# Nanobody variants against a glutaredoxin domain-containing protein

The target is a glutaredoxin domain-containing protein from a Chitinophagaceae bacterium.

Target sequence: MQIEDPSDKSFTIYSKTNCKYCVLVKGLLDEHKIPFIEINCDEYLSQDKQYFLNFIKEKAGREYKTFPMVFCDGKFVGGFLETERLIMDFDEKVEF

Starting nanobody, numbered sequentially rather than by an antibody scheme: EVQLVESGGGLVQAGGSLRLSCVASGITIRGRLMAWYRQPPGNERDWVATIFRKMTLYADSVKGRFTVSRDNAKNTLYLQMNSLEPEDTATYYCWDETLNIWGQGTLVTVSS

Computed backbone of the complex, before any changes:
Amino acid sequence: MQIEDPSDKSFTIYSKTNCKYCVLVKGLLDEHKIPFIEINCDEYLSQDKQYFLNFIKEKAGREYKTFPMVFCDGKFVGGFLETERLIMDFDEKVEF
Amino acid sequence: EVQLVESGGGLVQAGGSLRLSCVASGITIRGRLMAWYRQPPGNERDWVATIFRKMTLYADSVKGRFTVSRDNAKNTLYLQMNSLEPEDTATYYCWDETLNIWGQGTLVTVSS
């Protein structure tokens, strides 16, 4: 199973079907005119959920099991709230 | 006090080019969520381009012709406008979205 890596030049959102906060984080970025890449993970979860979660753990540098999994410039951000904080805080130099 | 000051507007013939500057003071603009908007005469203010870190997005009407960029050393946001058309005539505004602060605007007039 080959899972797409996070983009090193944009936001990457790992999403799944029937995910409220996946819809909300896409809406947040759209509202602010910030481009992103969406990777729907339904097929990954269907094939091997633990392998997918291990992939995310490796890329994020910690265990993270909740959708969406958001990356910015290849670095892990978190979910909706962490993404909102990243784009709206006064001093956006701080990485998570 | 945070201020954004646009400059570089003027009269240009269709097909020409112009670069707008937005100089920020009281805030460091590196990486910040910022945008250019424009207001054609007698119309509402329209979105033109957005920048966040190095990510950019453009309105369809300007894509391929306009480029937004940021010079962190000069604390300045730029809008490079190429292949200008009369429909690009407007007052152009710089916006810091996080603080909801606008500049005063700079007028661009494109003649046929």
């Amino acid at each position: 199973m080959q899972i797409e890596d996070p983009s090193d030049k944009s936001f990457t959102i790992y999403s799944k079907t029937n995910c409220k906060y996946c819809v909300l984080v896409k809406g947040l970025l759209d509202e602010h005119k910030i481009p992103f890449i969406e990777i729907n993970c339904d097929e990954y979860l269907s094939q091997d959920k633990q392998y997918f979660l291990n992939f995310i753990k490796e890329k994020a540098g910690r265990e993270y099991k909740t959708f969406p999994m958001v990356f910015c410039d290849g670095k892990f951000v978190g979910g909706f709230l962490e993404t909102e904080r990243l784009i709206m805080d006064f001093d956006e130099k701080v990485e998570f | 006090e945070v201020q954004l000051v646009e400059s570089g507007g003027g009269l240009v013939q269709a097909g020409g080019s112009l670069r707008l500057s937005c100089v920020a003071s009281g805030i460091t603009i590196r990486g910040r969520l910022m945008a250019w908007y424009r207001q054609p005469p007698g119309n509402e203010r329209d979105w033109v381009a957005t920048i966040f870190r190095k990510m950019t997005l453009y309105a369809d009407s300007v894509k391929g012709r306009f480029t937004v960029s940021r010079d962190n050393a000069k604390n300045t946001l730029y809008l490079q406008m190429n292949s200008l058309e009369p429909e690009d005539t407007a007052t152009y505004y710089c916006w810091d979205e996080t603080l909801n602060i606008w500049g005063q605007g700079t007028l661009v007039t494109v003649s046929s």

All structures and binding effects described here come from computation, not from experiment.

1. What does L33D, in the binder's CDR1, do to the starting design? Predicted affinity decreases sharply, and the start remains the incumbent. Binder L33 rests against target H32 and I34, whereas the aspartate variant has no reliably modelled binding position. A likely reason is that a carboxylate is costly to pull out of water and cannot replace leucine's nonpolar surface.

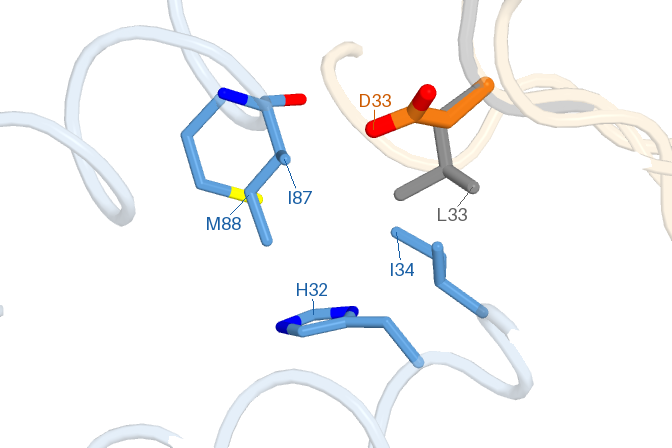
L33D, overlaid on the earlier pose near target H32, I34, I87 and M88, with the old side chain gray, the new one orange and target residues blue. Only one of the repeated predictions is pictured each time, with dashes for its possible hydrogen bonds; the text follows the consensus of the predictions, so the two can differ.

2. How does the binder fare with F52K and L57R together in CDR2? This variant scores far below the incumbent and is dropped. Binder F52 sits on a hydrophobic patch of target F11, I34, L86 and I87, while binder L57 lies against target K33 and P35. With both edits, the complex becomes uncertain. Lysine probably suits the patch poorly, and arginine may be repelled by target K33, but the two effects cannot be separated.

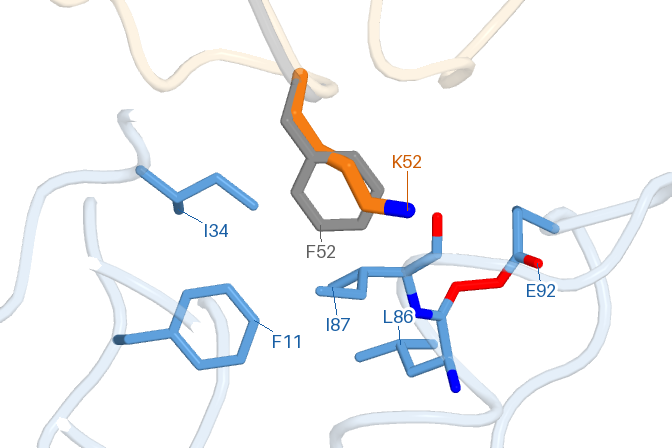
F52K, overlaid on the earlier pose beside target F11, I34, L86 and I87.

3. What follows from M55Q in CDR2? The variant is expected to be a much weaker binder, so methionine stays. Binder M55 touches target S10, F11 and P35, and no dependable arrangement emerges with glutamine. The two side chains have similar reach, which suggests that the trouble lies in putting a polar amide against the target's phenylalanine and proline rings.

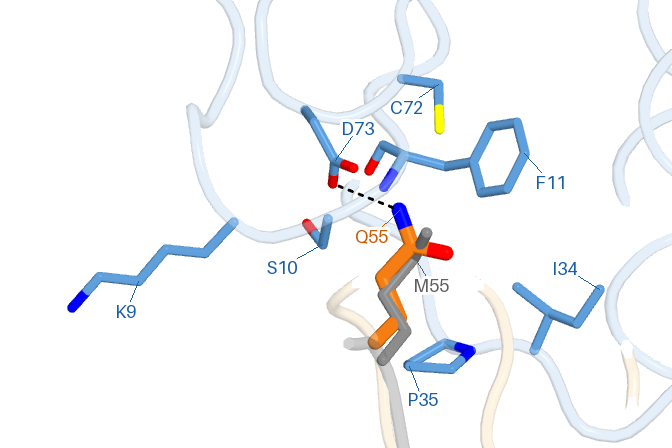
M55Q, with target S10, F11, P35 and their neighbors.

4. Where does K54H, also in CDR2, leave the design? It scores above the incumbent and takes its place. Binder K54 has no consistent contact with the target. Histidine forms hydrogen bonds to the backbone of target K9 and to target D73, and also rests against D73. Its compact ring can both donate and accept hydrogen bonds, and plausibly engages these polar loop groups better than a long, mobile lysine.

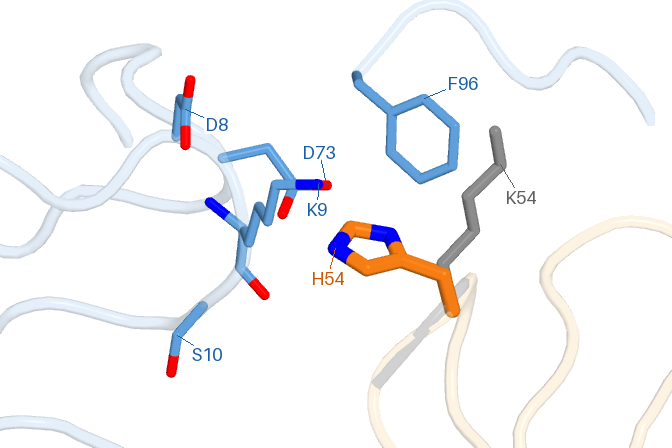
K54H, near target D8, K9, S10 and D73.

5. With H54 carried forward, what is the effect of the framework edit T50Y? It is expected to reduce affinity greatly and is not kept. Binder T50 lies against target K33, but the tyrosine variant cannot be placed on the target with confidence. A large aromatic ring may simply not fit the space that threonine occupies.

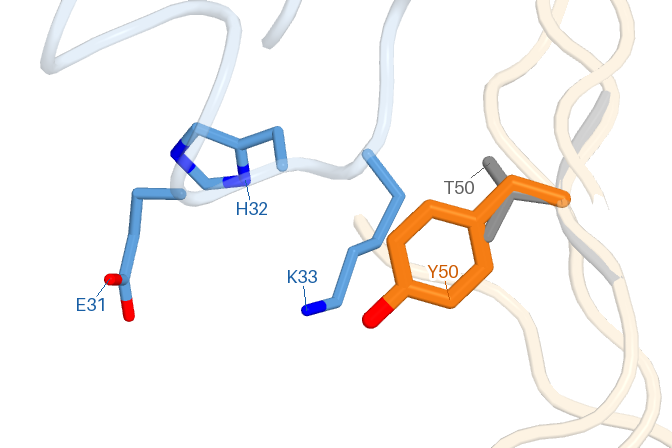
T50Y, overlaid on the earlier pose by target E31, H32 and K33.

6. What happens when G31I in CDR1 is paired with T50L in the framework? The pair is far inferior by the score, and the incumbent stands. Binder G31 has no regular target partner and T50 meets target K33, while the variant's contacts are too uncertain to read. Leucine may crowd position 50, as suspected for tyrosine, or losing glycine may strain CDR1. Neither edit can be blamed alone.

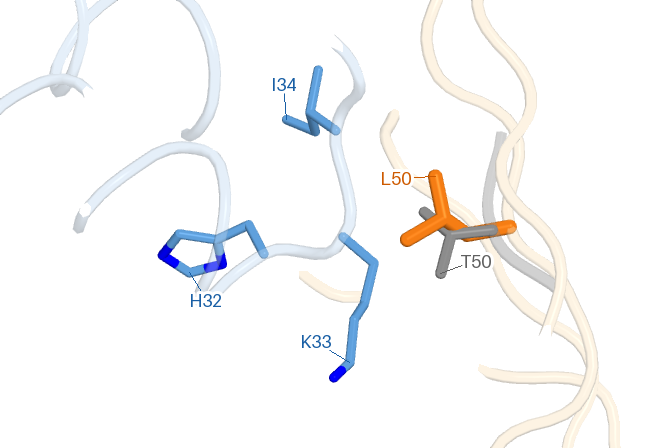
T50L, overlaid on the earlier pose next to target H32, K33 and I34.

7. How does L99I in CDR3 compare with the incumbent? It scores far below, so leucine is retained. In the incumbent, binder L99 touches target F90, and with isoleucine the model finds no convincing binding mode. Moving the side chain's branch next to the backbone could alter the loop's shape, but the contacts do not explain so large a loss.

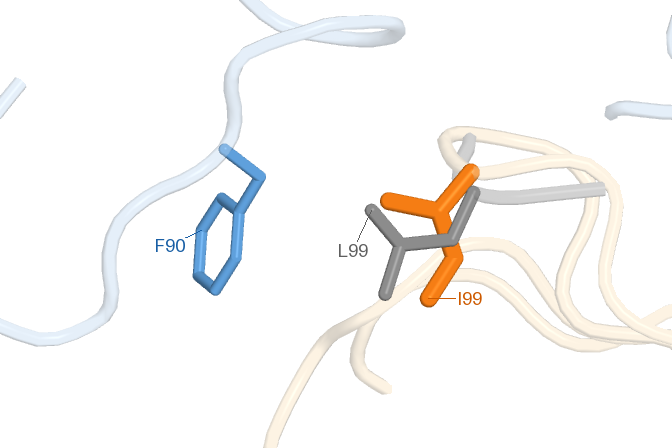
L99I, shown with target F90.

8. What comes of adding a hydroxyl to CDR2 through F52Y? Predicted affinity decreases steeply, and the edit is discarded. Binder F52 nestles among target F11, I34, L86 and I87, whereas the tyrosine variant has no trustworthy placement. None of those target side chains can form a hydrogen bond, so the hydroxyl probably lacks a partner, room, or both.

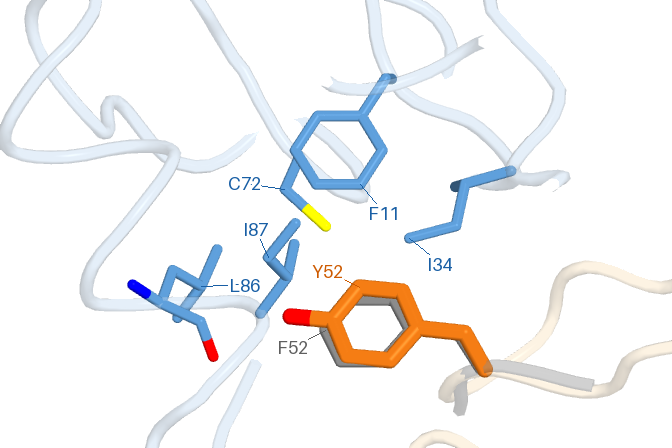
F52Y, overlaid on the earlier pose among target F11, I34, C72, L86 and I87.

9. How does the design respond to M55S in CDR2? The variant is expected to be a far weaker binder and is set aside. Serine still touches target P35 but gives up methionine's contacts with target S10 and F11. The neighboring binder H54 also loses its hydrogen bond to the backbone of target K9. Taken with M55Q, this suggests that position 55 needs both length and nonpolar character.

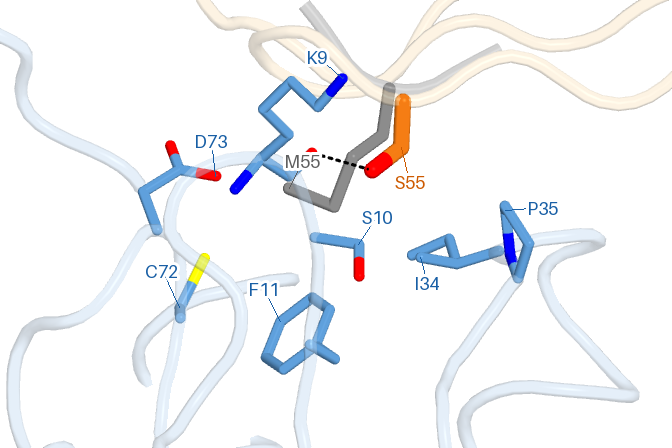
M55S, near target K9, S10, F11 and P35.

10. What is the result of L57P in CDR2? It scores far below the incumbent, which keeps its leucine. Binder L57 leans on target K33 and P35, and with proline the binding geometry is unresolved. Proline has less reach, restricts the backbone and lacks an amide hydrogen, so either lost packing or a distorted CDR2 could be responsible.

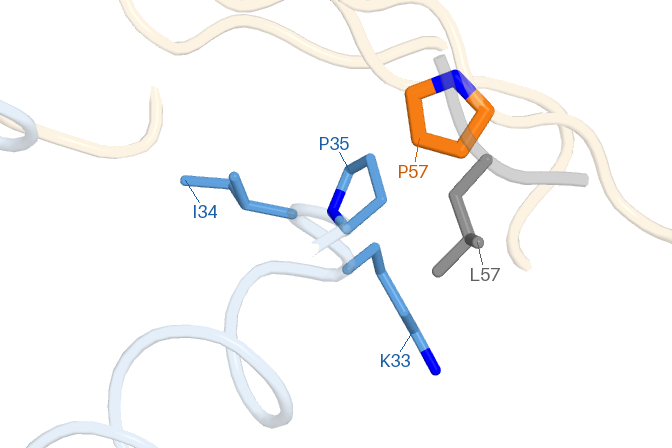
L57P, beside target K33, I34 and P35.

11. What do F52G in CDR2 and L99P in CDR3 do together? They are expected to reduce affinity severely, and neither is carried forward. Glycine removes the ring that covers target F11, I34, L86 and I87, while proline replaces the leucine that meets target F90. No credible complex is predicted. Both positions have already proved sensitive to milder edits, so either or both may account for the drop.

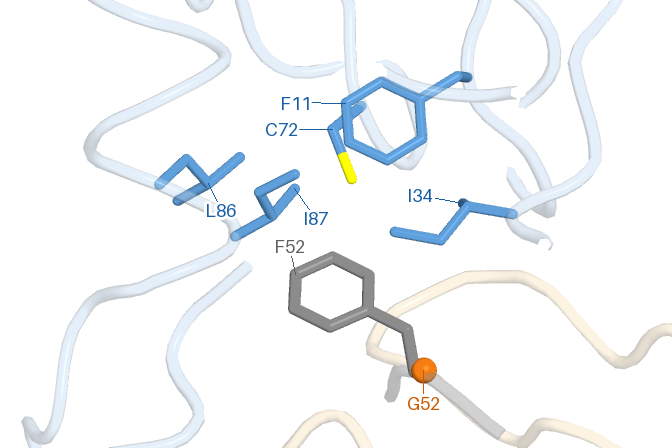
F52G, overlaid on the earlier pose with target F11, I34, C72, L86 and I87.

12. Where does L33Q in CDR1 stand against the incumbent? It is much inferior by the score and is rejected. Leucine's packing against target H32 and I34 gives way to a complex too uncertain to interpret. Glutamine is neutral, so the earlier aspartate result is probably about more than charge: polarity itself seems unwelcome at binder position 33.

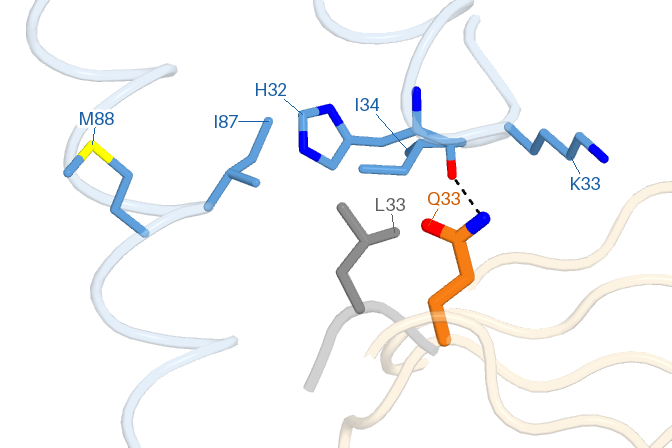
L33Q, with target H32, I34, I87 and M88.

13. What difference does T98V make in CDR3? Predicted affinity increases, and this variant, carrying H54 and V98, becomes the incumbent. Binder T98 touches target M88 and F90, while valine keeps only M88. Binder L99 also loses target F90, and binder H54 loses its bond to the target K9 backbone, so the contacts alone do not explain the gain. Valine has nearly threonine's shape, with a methyl in place of the hydroxyl, and may better match the nonpolar methionine on the target's helix.

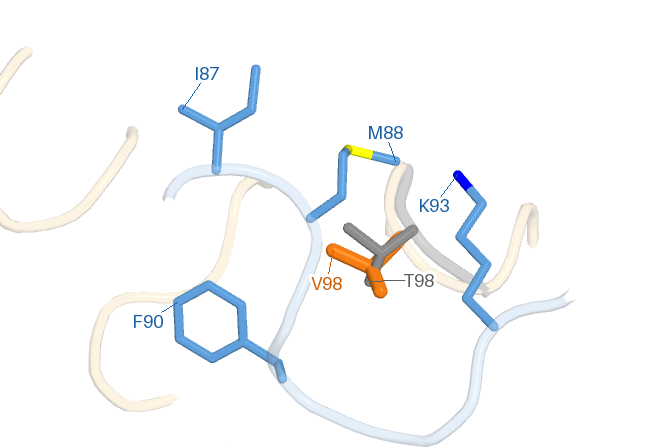
T98V, near target I87, M88, F90 and K93.

14. How does exchanging one positive side chain for another, R32K in CDR1, turn out? The variant scores below the incumbent, so arginine stays. Binder R32 lies against target F90, whereas lysine instead forms a salt bridge with target D89. Binder H54 also regains its bond to the target K9 backbone. Arginine's broad, flat end suits aromatic rings, and that contact may be worth more here than polar links that must compete with water.

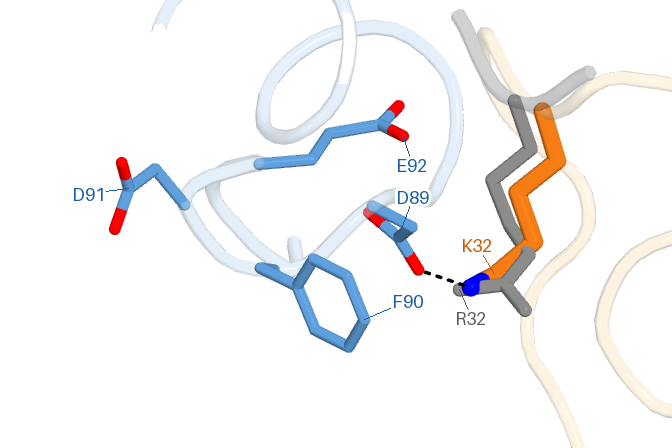
R32K, alongside target D89, F90, D91 and E92.

15. What does V98E in CDR3 bring? Predicted affinity decreases by a wide margin, and valine is kept. Binder V98 sits against target M88, but the glutamate variant settles into no clear position. A longer, charged side chain is probably a poor partner for methionine, which fits the preference for valine over threonine at this site.

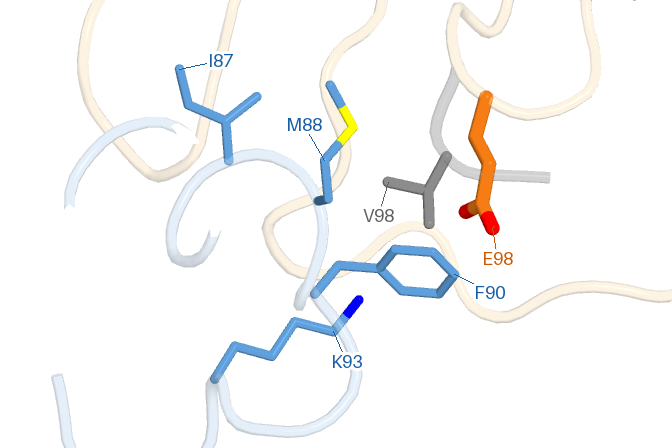
V98E, with target I87, M88, F90 and K93.

16. How does L33H in CDR1 affect the design? The variant is expected to be a much weaker binder, leaving the incumbent unchanged. Histidine preserves leucine's contacts with target H32 and I34 and adds a hydrogen bond to the backbone of H32, so no lost contact accounts for the result. As with aspartate and glutamine, the likely cost is burying a polar group, which the new bond does not appear to repay.

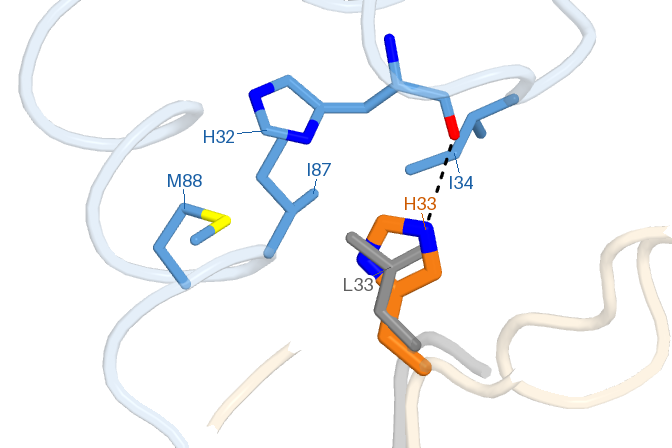
L33H, beside target H32, I34, I87 and M88.

17. What is the outcome of R32P in CDR1? It is inferior by the score and is not adopted. Proline touches target D89 in place of arginine's partner, target F90. Binder I29 and V98 pick up F90, and binder H54 recovers its bond to the target K9 backbone, but binder R53 no longer rests on target C72 and L86. Proline may reshape CDR1 and shift the interface, with the new contacts failing to make up for the old.

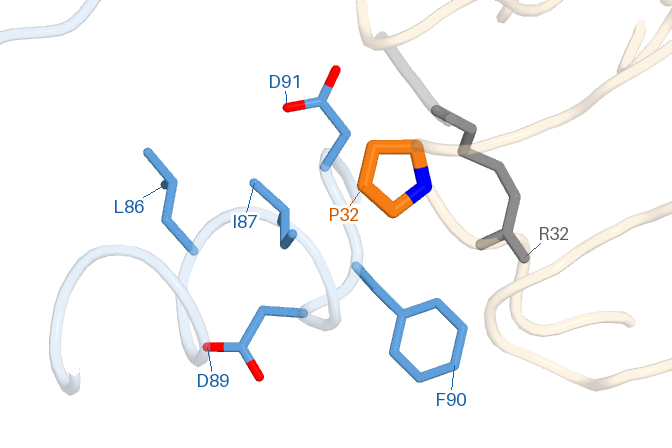
R32P, near target L86, I87, D89 and F90.

18. How do R30N in CDR1 and E97D in CDR3 fare as a pair? Together they are expected to enhance affinity, and both join the incumbent. Binder position 30 only grazes target F90, before and after. Binder D97, like E97, lies against target H32 and forms a hydrogen bond to it. The shorter aspartate might hold that bond with less loss of flexibility, but the unchanged contacts offer no explanation, and neither edit can be credited alone.

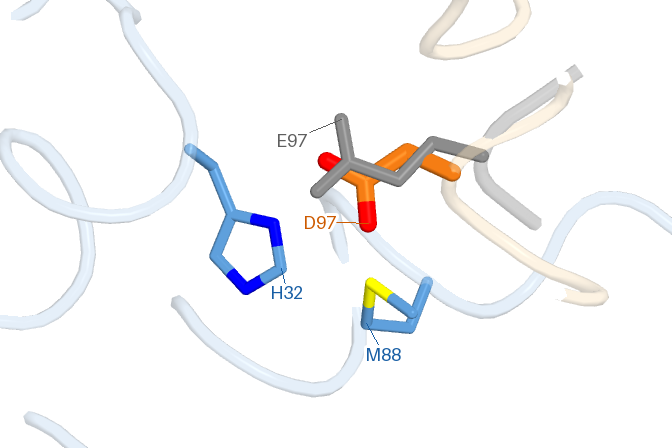
E97D, shown with target H32 and M88.

The best design overall carries R30N, K54H, E97D and T98V. It scores far above the starting nanobody, and its interface is predicted with confidence.

Final sequence: EVQLVESGGGLVQAGGSLRLSCVASGITINGRLMAWYRQPPGNERDWVATIFRHMTLYADSVKGRFTVSRDNAKNTLYLQMNSLEPEDTATYYCWDDVLNIWGQGTLVTVSS

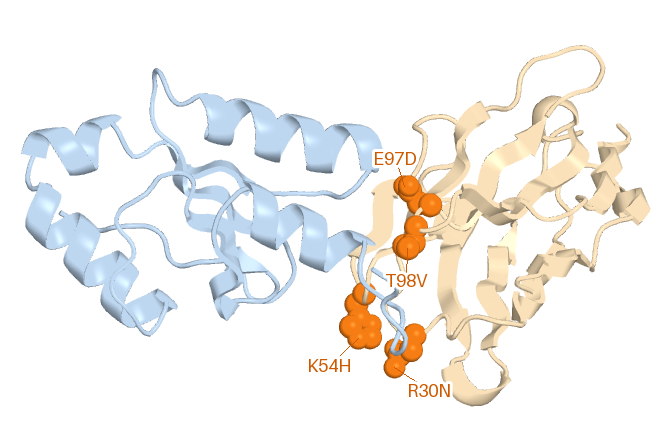
The whole final complex, with the target pale blue, the binder pale orange and the side chains changed by R30N, K54H, E97D and T98V as orange spheres.

The predictions favor a binder that covers the target's hydrophobic surface with closely fitting nonpolar side chains. Binder position 52 favors phenylalanine, which in the final design meets target F11, I34, L86, I87 and F90. Position 33 favors leucine, against target H32, I34 and I87. A long, nonpolar methionine at 55 reaches target S10, F11 and P35, and a compact valine at 98 suits target M88. Binder W47, T50 and L57 gather around target K33, where position 50 appears to need a small side chain.

Around this core, the favored design places binder R32 on target F90, binder R53 in a salt bridge with target D73, and binder D97 in a hydrogen bond with target H32. Histidine is preferred to lysine at binder position 54, although its contacts do not persist in the final model.

The predictions argue against polar or charged replacements at binder positions 33 and 55, glutamate at 98, extra bulk at 50, lysine at 32, and proline at 32 or 57. Even the conservative edits F52Y and L99I carry large predicted costs. Overall, they favor preserving the nonpolar fit over trading it for an extra hydrogen bond or salt bridge.